# Swaps in a minibinder against a Chloroflexota low-complexity protein

The target was a low-complexity protein from Chloroflexota, or possibly one domain of it.

Target sequence: MSSLSRKSLISKIRSGESLRGINLTDCDLSNANLYRVDLSGVDLSGSSLADCNLRESSLRETNLSGCDLSRVDLRGSDVMRGDFSNSQIRGADFRLADLRGADFSGSNLRRANFSGAKLVNANFSGCNIQKTDFMGADLSDSNMSGTEWEETYFVGANLTGATLPDTK

Starting binder: MTLEKIKALAEMFNSSNKNHSAFKFLSDEELEKYKNYFKKKLEQFSEELEEAKKKGEPPPYQVRSIINGVKRNLEYVKKEEEKRKK

This is the structural model for those sequences.
Amino acid sequence: MSSLSRKSLISKIRSGESLRGINLTDCDLSNANLYRVDLSGVDLSGSSLADCNLRESSLRETNLSGCDLSRVDLRGSDVMRGDFSNSQIRGADFRLADLRGADFSGSNLRRANFSGAKLVNANFSGCNIQKTDFMGADLSDSNMSGTEWEETYFVGANLTGATLPDTK
Amino acid sequence: MTLEKIKALAEMFNSSNKNHSAFKFLSDEELEKYKNYFKKKLEQFSEELEEAKKKGEPPPYQVRSIINGVKRNLEYVKKEEEKRKK
Repeated sequence: MSSLSRKSLISKIRSGESLRGINLTDCDLSNANLYRVDLSGVDLSGSSLADCNLRESSLRETNLSGCDLSRVDLRGSDVMRGDFSNSQIRGADFRLADLRGADFSGSNLRRANFSGAKLVNANFSGCNIQKTDFMGADLSDSNMSGTEWEETYFVGANLTGATLPDTK
Repeated sequence: MTLEKIKALAEMFNSSNKNHSAFKFLSDEELEKYKNYFKKKLEQFSEELEEAKKKGEPPPYQVRSIINGVKRNLEYVKKEEEKRKK
């Protein structure tokens, strides 16, 4: 049941076949084309999704904790309440994604692009956000505690109600 | 950089804020850095419009708003550069 080949697993995800009973933790989905797939509620913790195309996909409430999401393309995706905690997310593209309530705590977001993203109530506590781009993002009520803002771009961002890092 | 300065920079580029006076407080190096940043953003979001057109789909609403804000900020940078040449 959980011993499907990488090719078969990717095929099932792309077809929309049921993933019921399939173990998706600690798997290698790197470089897969997962455009417009539905992975909502799936437990992908510990997996590699590096360099995946997940554009315009649904990942609502998906567990992506402890994942390698380096350079993943999540543009325009629905990732409400997704769990990205303690993940490697360097260079990922979240432009125009819906990430309301998503948990990025403890993650490496260096050079990630959140331009135009919906990030209301998102948790960035303890993240590395060096060179991260939040242009035009809605970060209202987000938690940015424990972050260091080195070359981080907030042009046009909404920070109303956000918990901000200590000054100095 | 202090939190107050970071907040001020965020508000300076807010799409509803038409006050370009904050650009005069940037060093020449900072002004050039933000000019290049806005040029890259214009390219990125113009590509989003083009991709939507190829698909026959309307672009995401925020794409046009971001493009308009970027164009406005590039004009403010140009005005500040011209002032510095005088």

All structures and outcomes here were predicted by computation, and none was checked at the bench.

## K41Y

The first swap put tyrosine in place of binder K41, on helix 3, which formed a salt bridge with target D133, hydrogen-bonded to S115 and lay against M135. The mutant scored far below the starting design, which remained the incumbent. It could not be placed reliably on the target, probably because a rigid, neutral ring cannot stand in for a flexible chain tipped with positive charge.

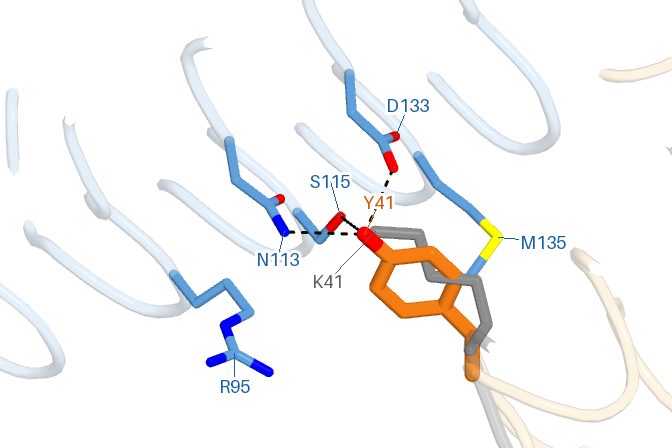
K41Y, with the old side chain in gray, the new one in orange, and target R95, N113, S115, D133 and M135 in blue. Only one of the repeated predictions is pictured each time, with dashes for its possible hydrogen bonds; a bond that most other predictions lack is treated as absent in the text.

## Y37H/Q44E

On the same helix, binder Y37 hydrogen-bonded to target D133 and touched M135, Y153 and V155, while binder Q44 rested against target R95. With histidine and glutamate there, the mutant scored above the start and became the incumbent. H37 kept the hydrogen bond and the Y153 contact, E44 added a salt bridge to R95, and binder F38 now reached target M135. The new charge pair was a plausible source of the gain, although neither swap was tested alone.

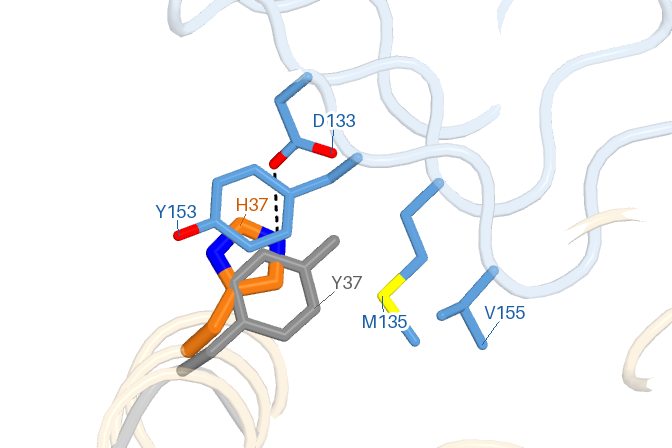
Y37H beside target D133, M135, Y153 and V155.

## F38M/Q62N

Binder F38 sat on target M135 and V155, and binder Q62, on helix 4, touched target L96. Swapping both gave a mutant that scored far below the incumbent. M38 retained the same partners, but the shorter N62 made no lasting contact, and binder A10 left target F154. Either the missing ring or the reduced reach could have been responsible.

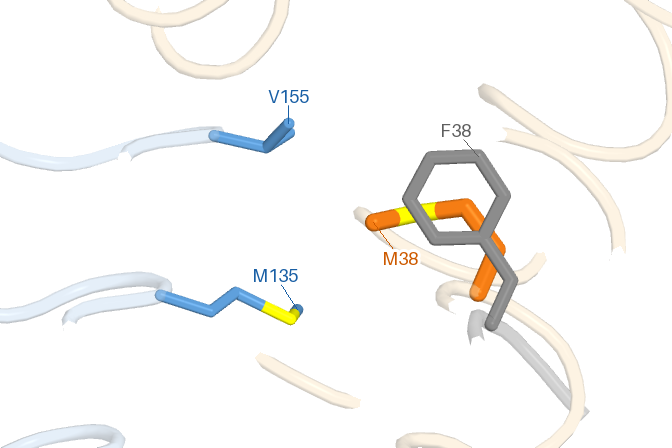
F38M with target M135 and V155.

## E44Q/S65R

Here binder E44, paired with target R95, reverted to glutamine, and binder S65, which had no stable partner, became arginine. The result scored below the incumbent. Q44 only grazed target R95 and N113, while R65 hydrogen-bonded to the backbone of target G136 and binder E48 picked up a salt bridge to R95. Those gains may not have repaid the loss of the E44 charge.

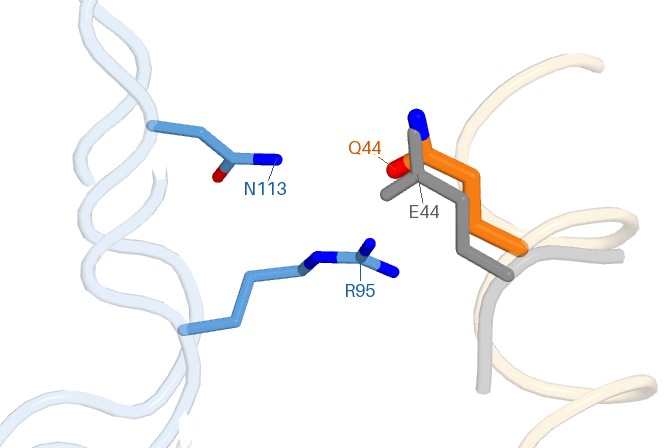
E44Q near target R95 and N113.

## F13Q/Q62Y

These swaps replaced F13, a binder loop residue lying on target V155, and binder Q62, next to target L96. The mutant scored far below the incumbent. Q13 touched target G156 instead, Y62 contacted L96 and hydrogen-bonded to its backbone, and binder A10 lost target F154. Taking an aromatic ring off hydrophobic V155 was a likely cost, though the tyrosine could also have contributed.

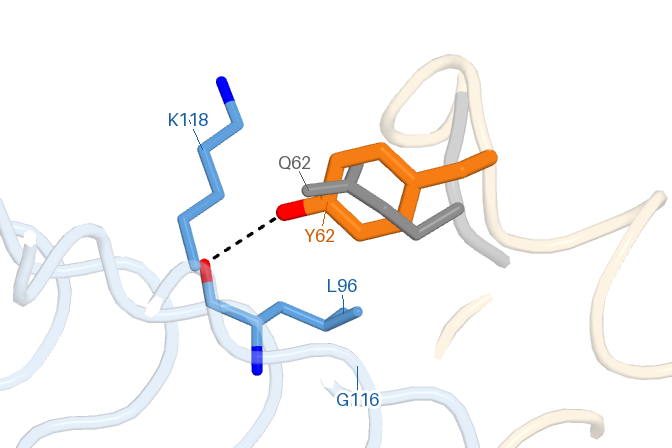
Q62Y with target L96, G116 and K118.

## S65Y

Binder S65, on helix 4 and still without a stable partner, was changed to tyrosine. This mutant scored above the incumbent and replaced it. Y65 hydrogen-bonded to the backbone of target G156, apparently spanning a gap too wide for serine. Binder F13 also gained target M135 and binder I66 gained target G136, while binder K7 and A10 let go of target L164 and F154, respectively.

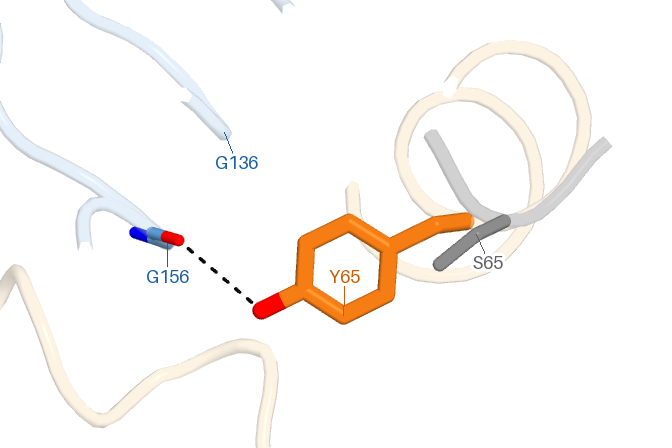
S65Y beside target G136 and G156.

## A10T/S15P

Binder A10, in helix 1, shared a backbone hydrogen bond with target G156, whereas binder S15, in a loop, had no persistent contact. Threonine and proline at these sites scored above the incumbent, and both were carried forward. T10 settled against target A157 and L159, binder L9 took over the bond to G156, and binder M12 met target V155. Binder L3 and I6 lost target L164 and F154, so the helix seemed to have reseated. P15 stayed off the target but may have stiffened the loop, and the two effects could not be separated.

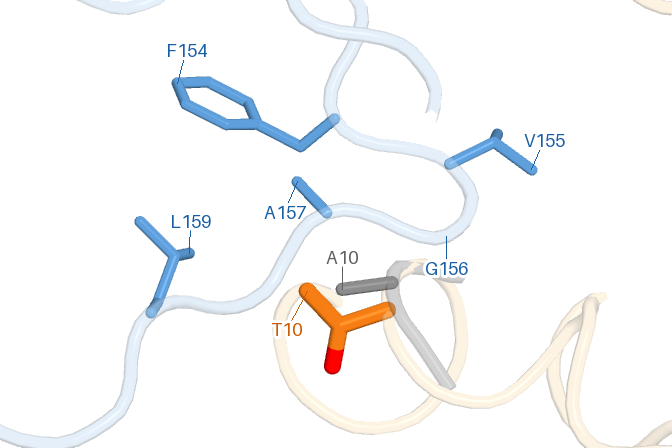
A10T among target F154, V155, G156, A157 and L159.

## K5M

Methionine replaced binder K5, a helix 1 residue with no regular target contact. The mutant scored below the incumbent. M5 found no partner either; binder M12 lost target V155, and target G136 traded binder Y65 for F13. These indirect shifts offered no clear explanation.

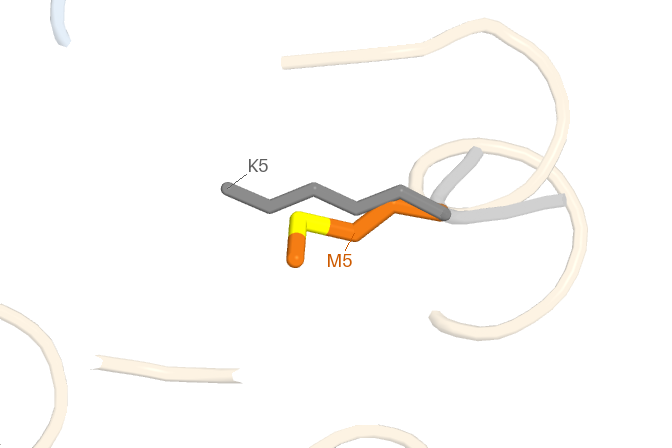
K5M, with no target residue close enough to draw.

## N73A

Binder N73, on helix 4, had no lasting hold on the target and was trimmed to alanine. This design scored below the incumbent. A73 remained unengaged, binder L9 gained target V155, and binder T10 exchanged target L159 for F154. The contacts did not account for the drop.

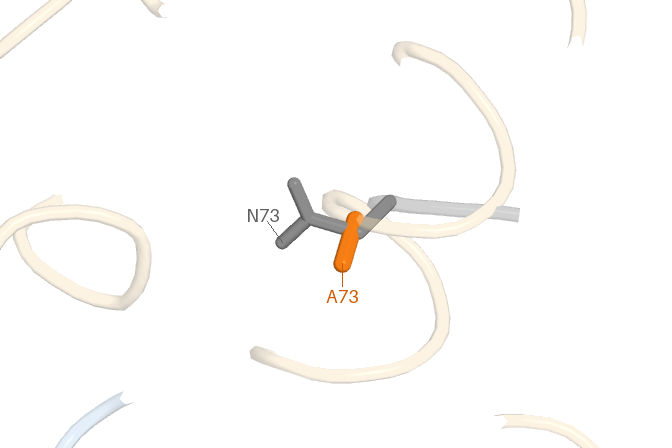
N73A, with no target residue within drawing range.

## E11S/K86Q

Two binder charges were removed, E11 in helix 1 and K86 at the C-terminus, neither in stable contact with the target. Together the swaps scored below the incumbent. The new residues were equally detached, but binder M12, Y65 and I66 lost target V155, G136 and S115, respectively, while binder L9 gained V155 and F13 gained G136. Any effect was presumably indirect.

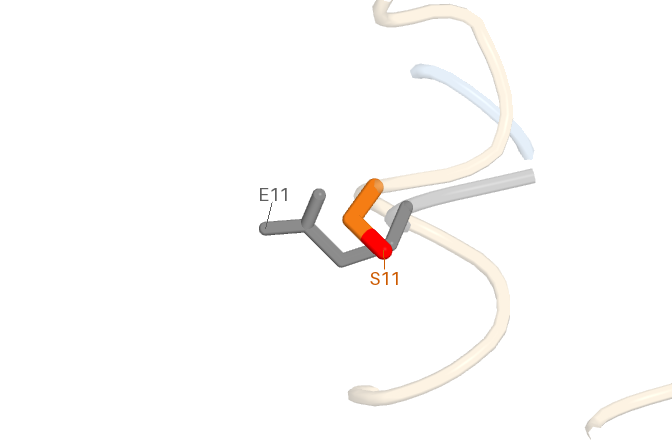
E11S, with no target residue near enough to show.

## K86Q

The swap of the binder's terminal K86, which had no target partner, was then made alone. It scored about level with the incumbent and was not kept. No contacts changed, which pointed to E11S, alone or in combination, as the liability in the preceding mutant.

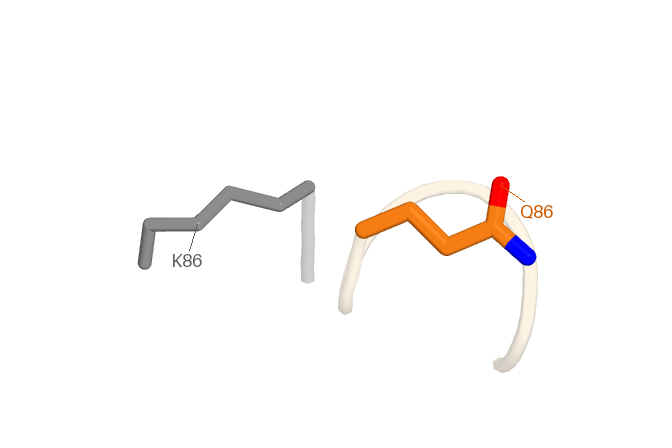
K86Q, too far from the target for any of its residues to appear.

## E44M/Q62R

Methionine replaced binder E44, the salt-bridge partner of target R95, and arginine replaced binder Q62, which by now lay on target G116. The pair scored far below the incumbent. M44 still touched R95 but could not pair with its charge, and R62 hydrogen-bonded to the backbone of target G136. Among other shifts, binder K41 lost its hydrogen bonds to target N113 and S115. The weakened polar network probably mattered, whichever swap disturbed K41.

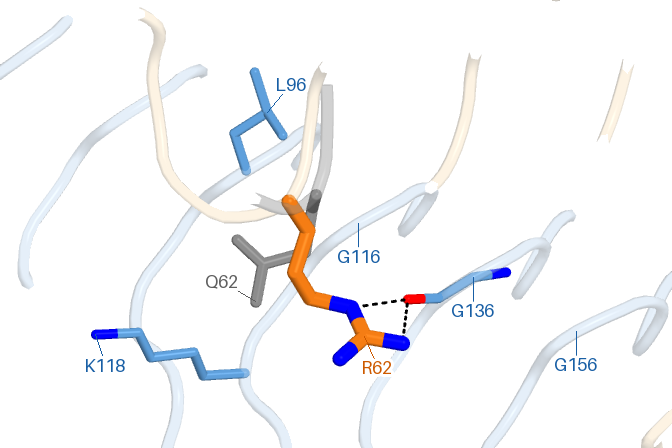
Q62R with target L96, G116, K118, G136 and G156.

## E11S/S46T

Neither binder E11 nor S46, on helix 3, touched the target consistently. With serine and threonine in their places, the mutant scored below the incumbent. Both stayed clear of the interface, and target G136 again traded binder Y65 for F13. The contacts explained little, but serine's poor helix propensity could have hurt both E11S mutants.

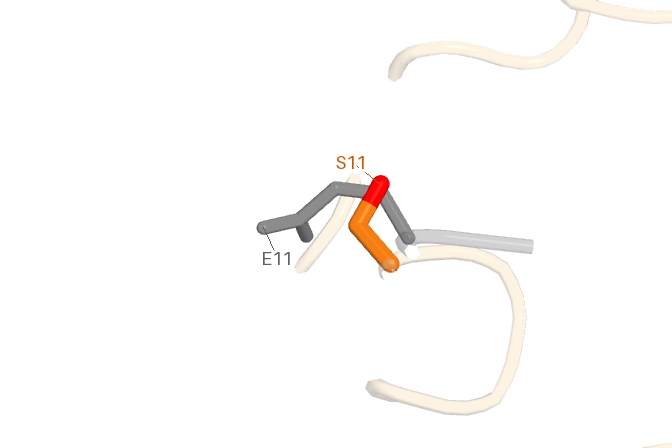
E11S, without any target residue close enough to include.

## F13Q/K33G

Binder F13 now covered target M135, V155 and G156, and binder K33, on helix 3, formed a salt bridge with target E151. The double swap scored far below the incumbent. Q13 kept only G156, G33 had no partner, and binder L9 lost its backbone bond to G156. Both F13Q mutants had fallen steeply, suggesting that the ring mattered, though glycine also removed a charge pair and may have loosened the helix.

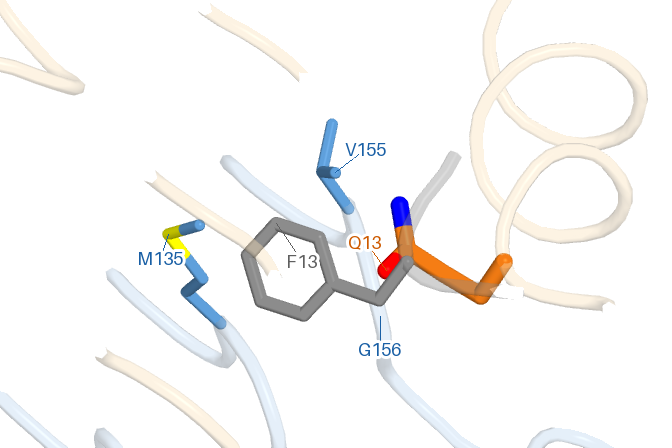
F13Q beside target M135, V155 and G156.

## Y34N/Q62D

Binder Y34, on helix 3, lay across target Y153 and V155, and binder Q62 touched target G116. Shortened to asparagine and aspartate, they gave a mutant that scored far below the incumbent. No dependable binding arrangement emerged, so lost aromatic packing could only be suspected, as could the new charge at position 62.

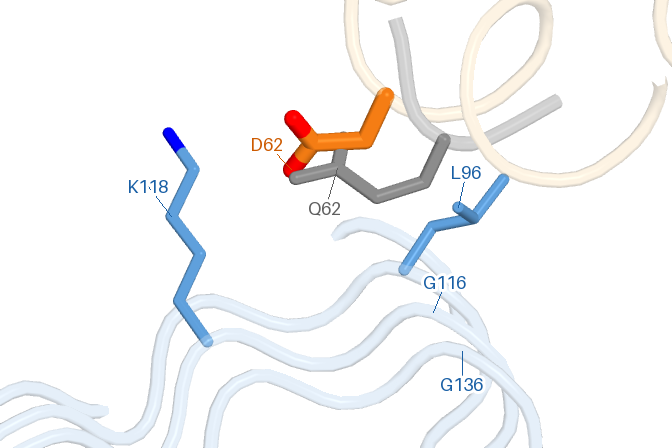
Q62D near target L96, G116, K118 and G136.

## M1F/Y34E

Binder M1, which just brushed target W149 and T167, became phenylalanine, and binder Y34, on target Y153 and V155, became glutamate. This mutant scored far below the incumbent. F1 leaned on W149, but E34 made only glancing contact with Y153. As with Y34N, a polar side chain seemed a poor substitute for a ring on this hydrophobic patch.

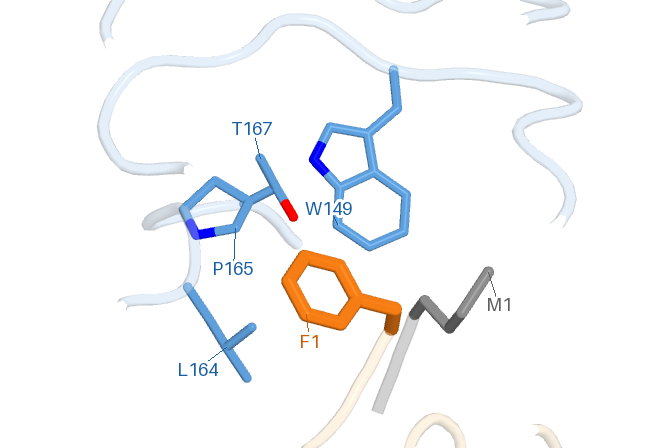
M1F with target W149, L164, P165 and T167.

## A10T/S15P/Y37H/Q44E/S65Y

The last incumbent, carrying these five swaps, was the best design overall. It scored far above the start and had a confidently predicted interface.

Final binder: MTLEKIKALTEMFNPSNKNHSAFKFLSDEELEKYKNHFKKKLEEFSEELEEAKKKGEPPPYQVRYIINGVKRNLEYVKKEEEKRKK

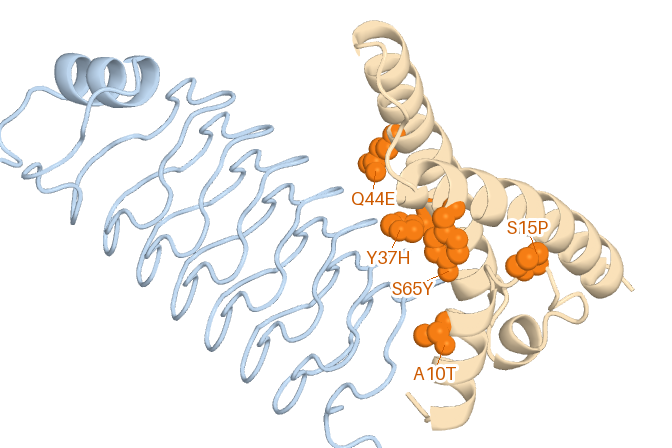
The final complex, with the target in pale blue, the binder in pale orange and the side chains that differ from the start as orange spheres.

The predictions favored aromatic binder residues at 13, 34 and 38, covering the target loop surface formed by M135, Y153 and V155. Beside that patch, they favored lysine at binder 41 for target D133, N113 and S115, and a hydrogen-bonding ring such as histidine at 37. Complementary charges ran along helix 3: binder E44, E48 and E51 faced target arginines R95, R75 and R55, while binder K33 and K55 met target E151 and E56.

Around target G156, the preferred design had tyrosine at binder 65 reaching the backbone, and threonine at 10, introduced with proline at 15, against target A157 and L159. Binder F45, V63 and I66 supplied further hydrophobic packing around target L96 and M135.

The models argued against tyrosine at binder 41, polar replacements for the rings at 13 and 34, and removing the charge at 44. Glutamine looked safest at 62, although every alternative came with a second swap. Even binder K5, E11 and N73, which had no stable target contacts, appeared best left alone.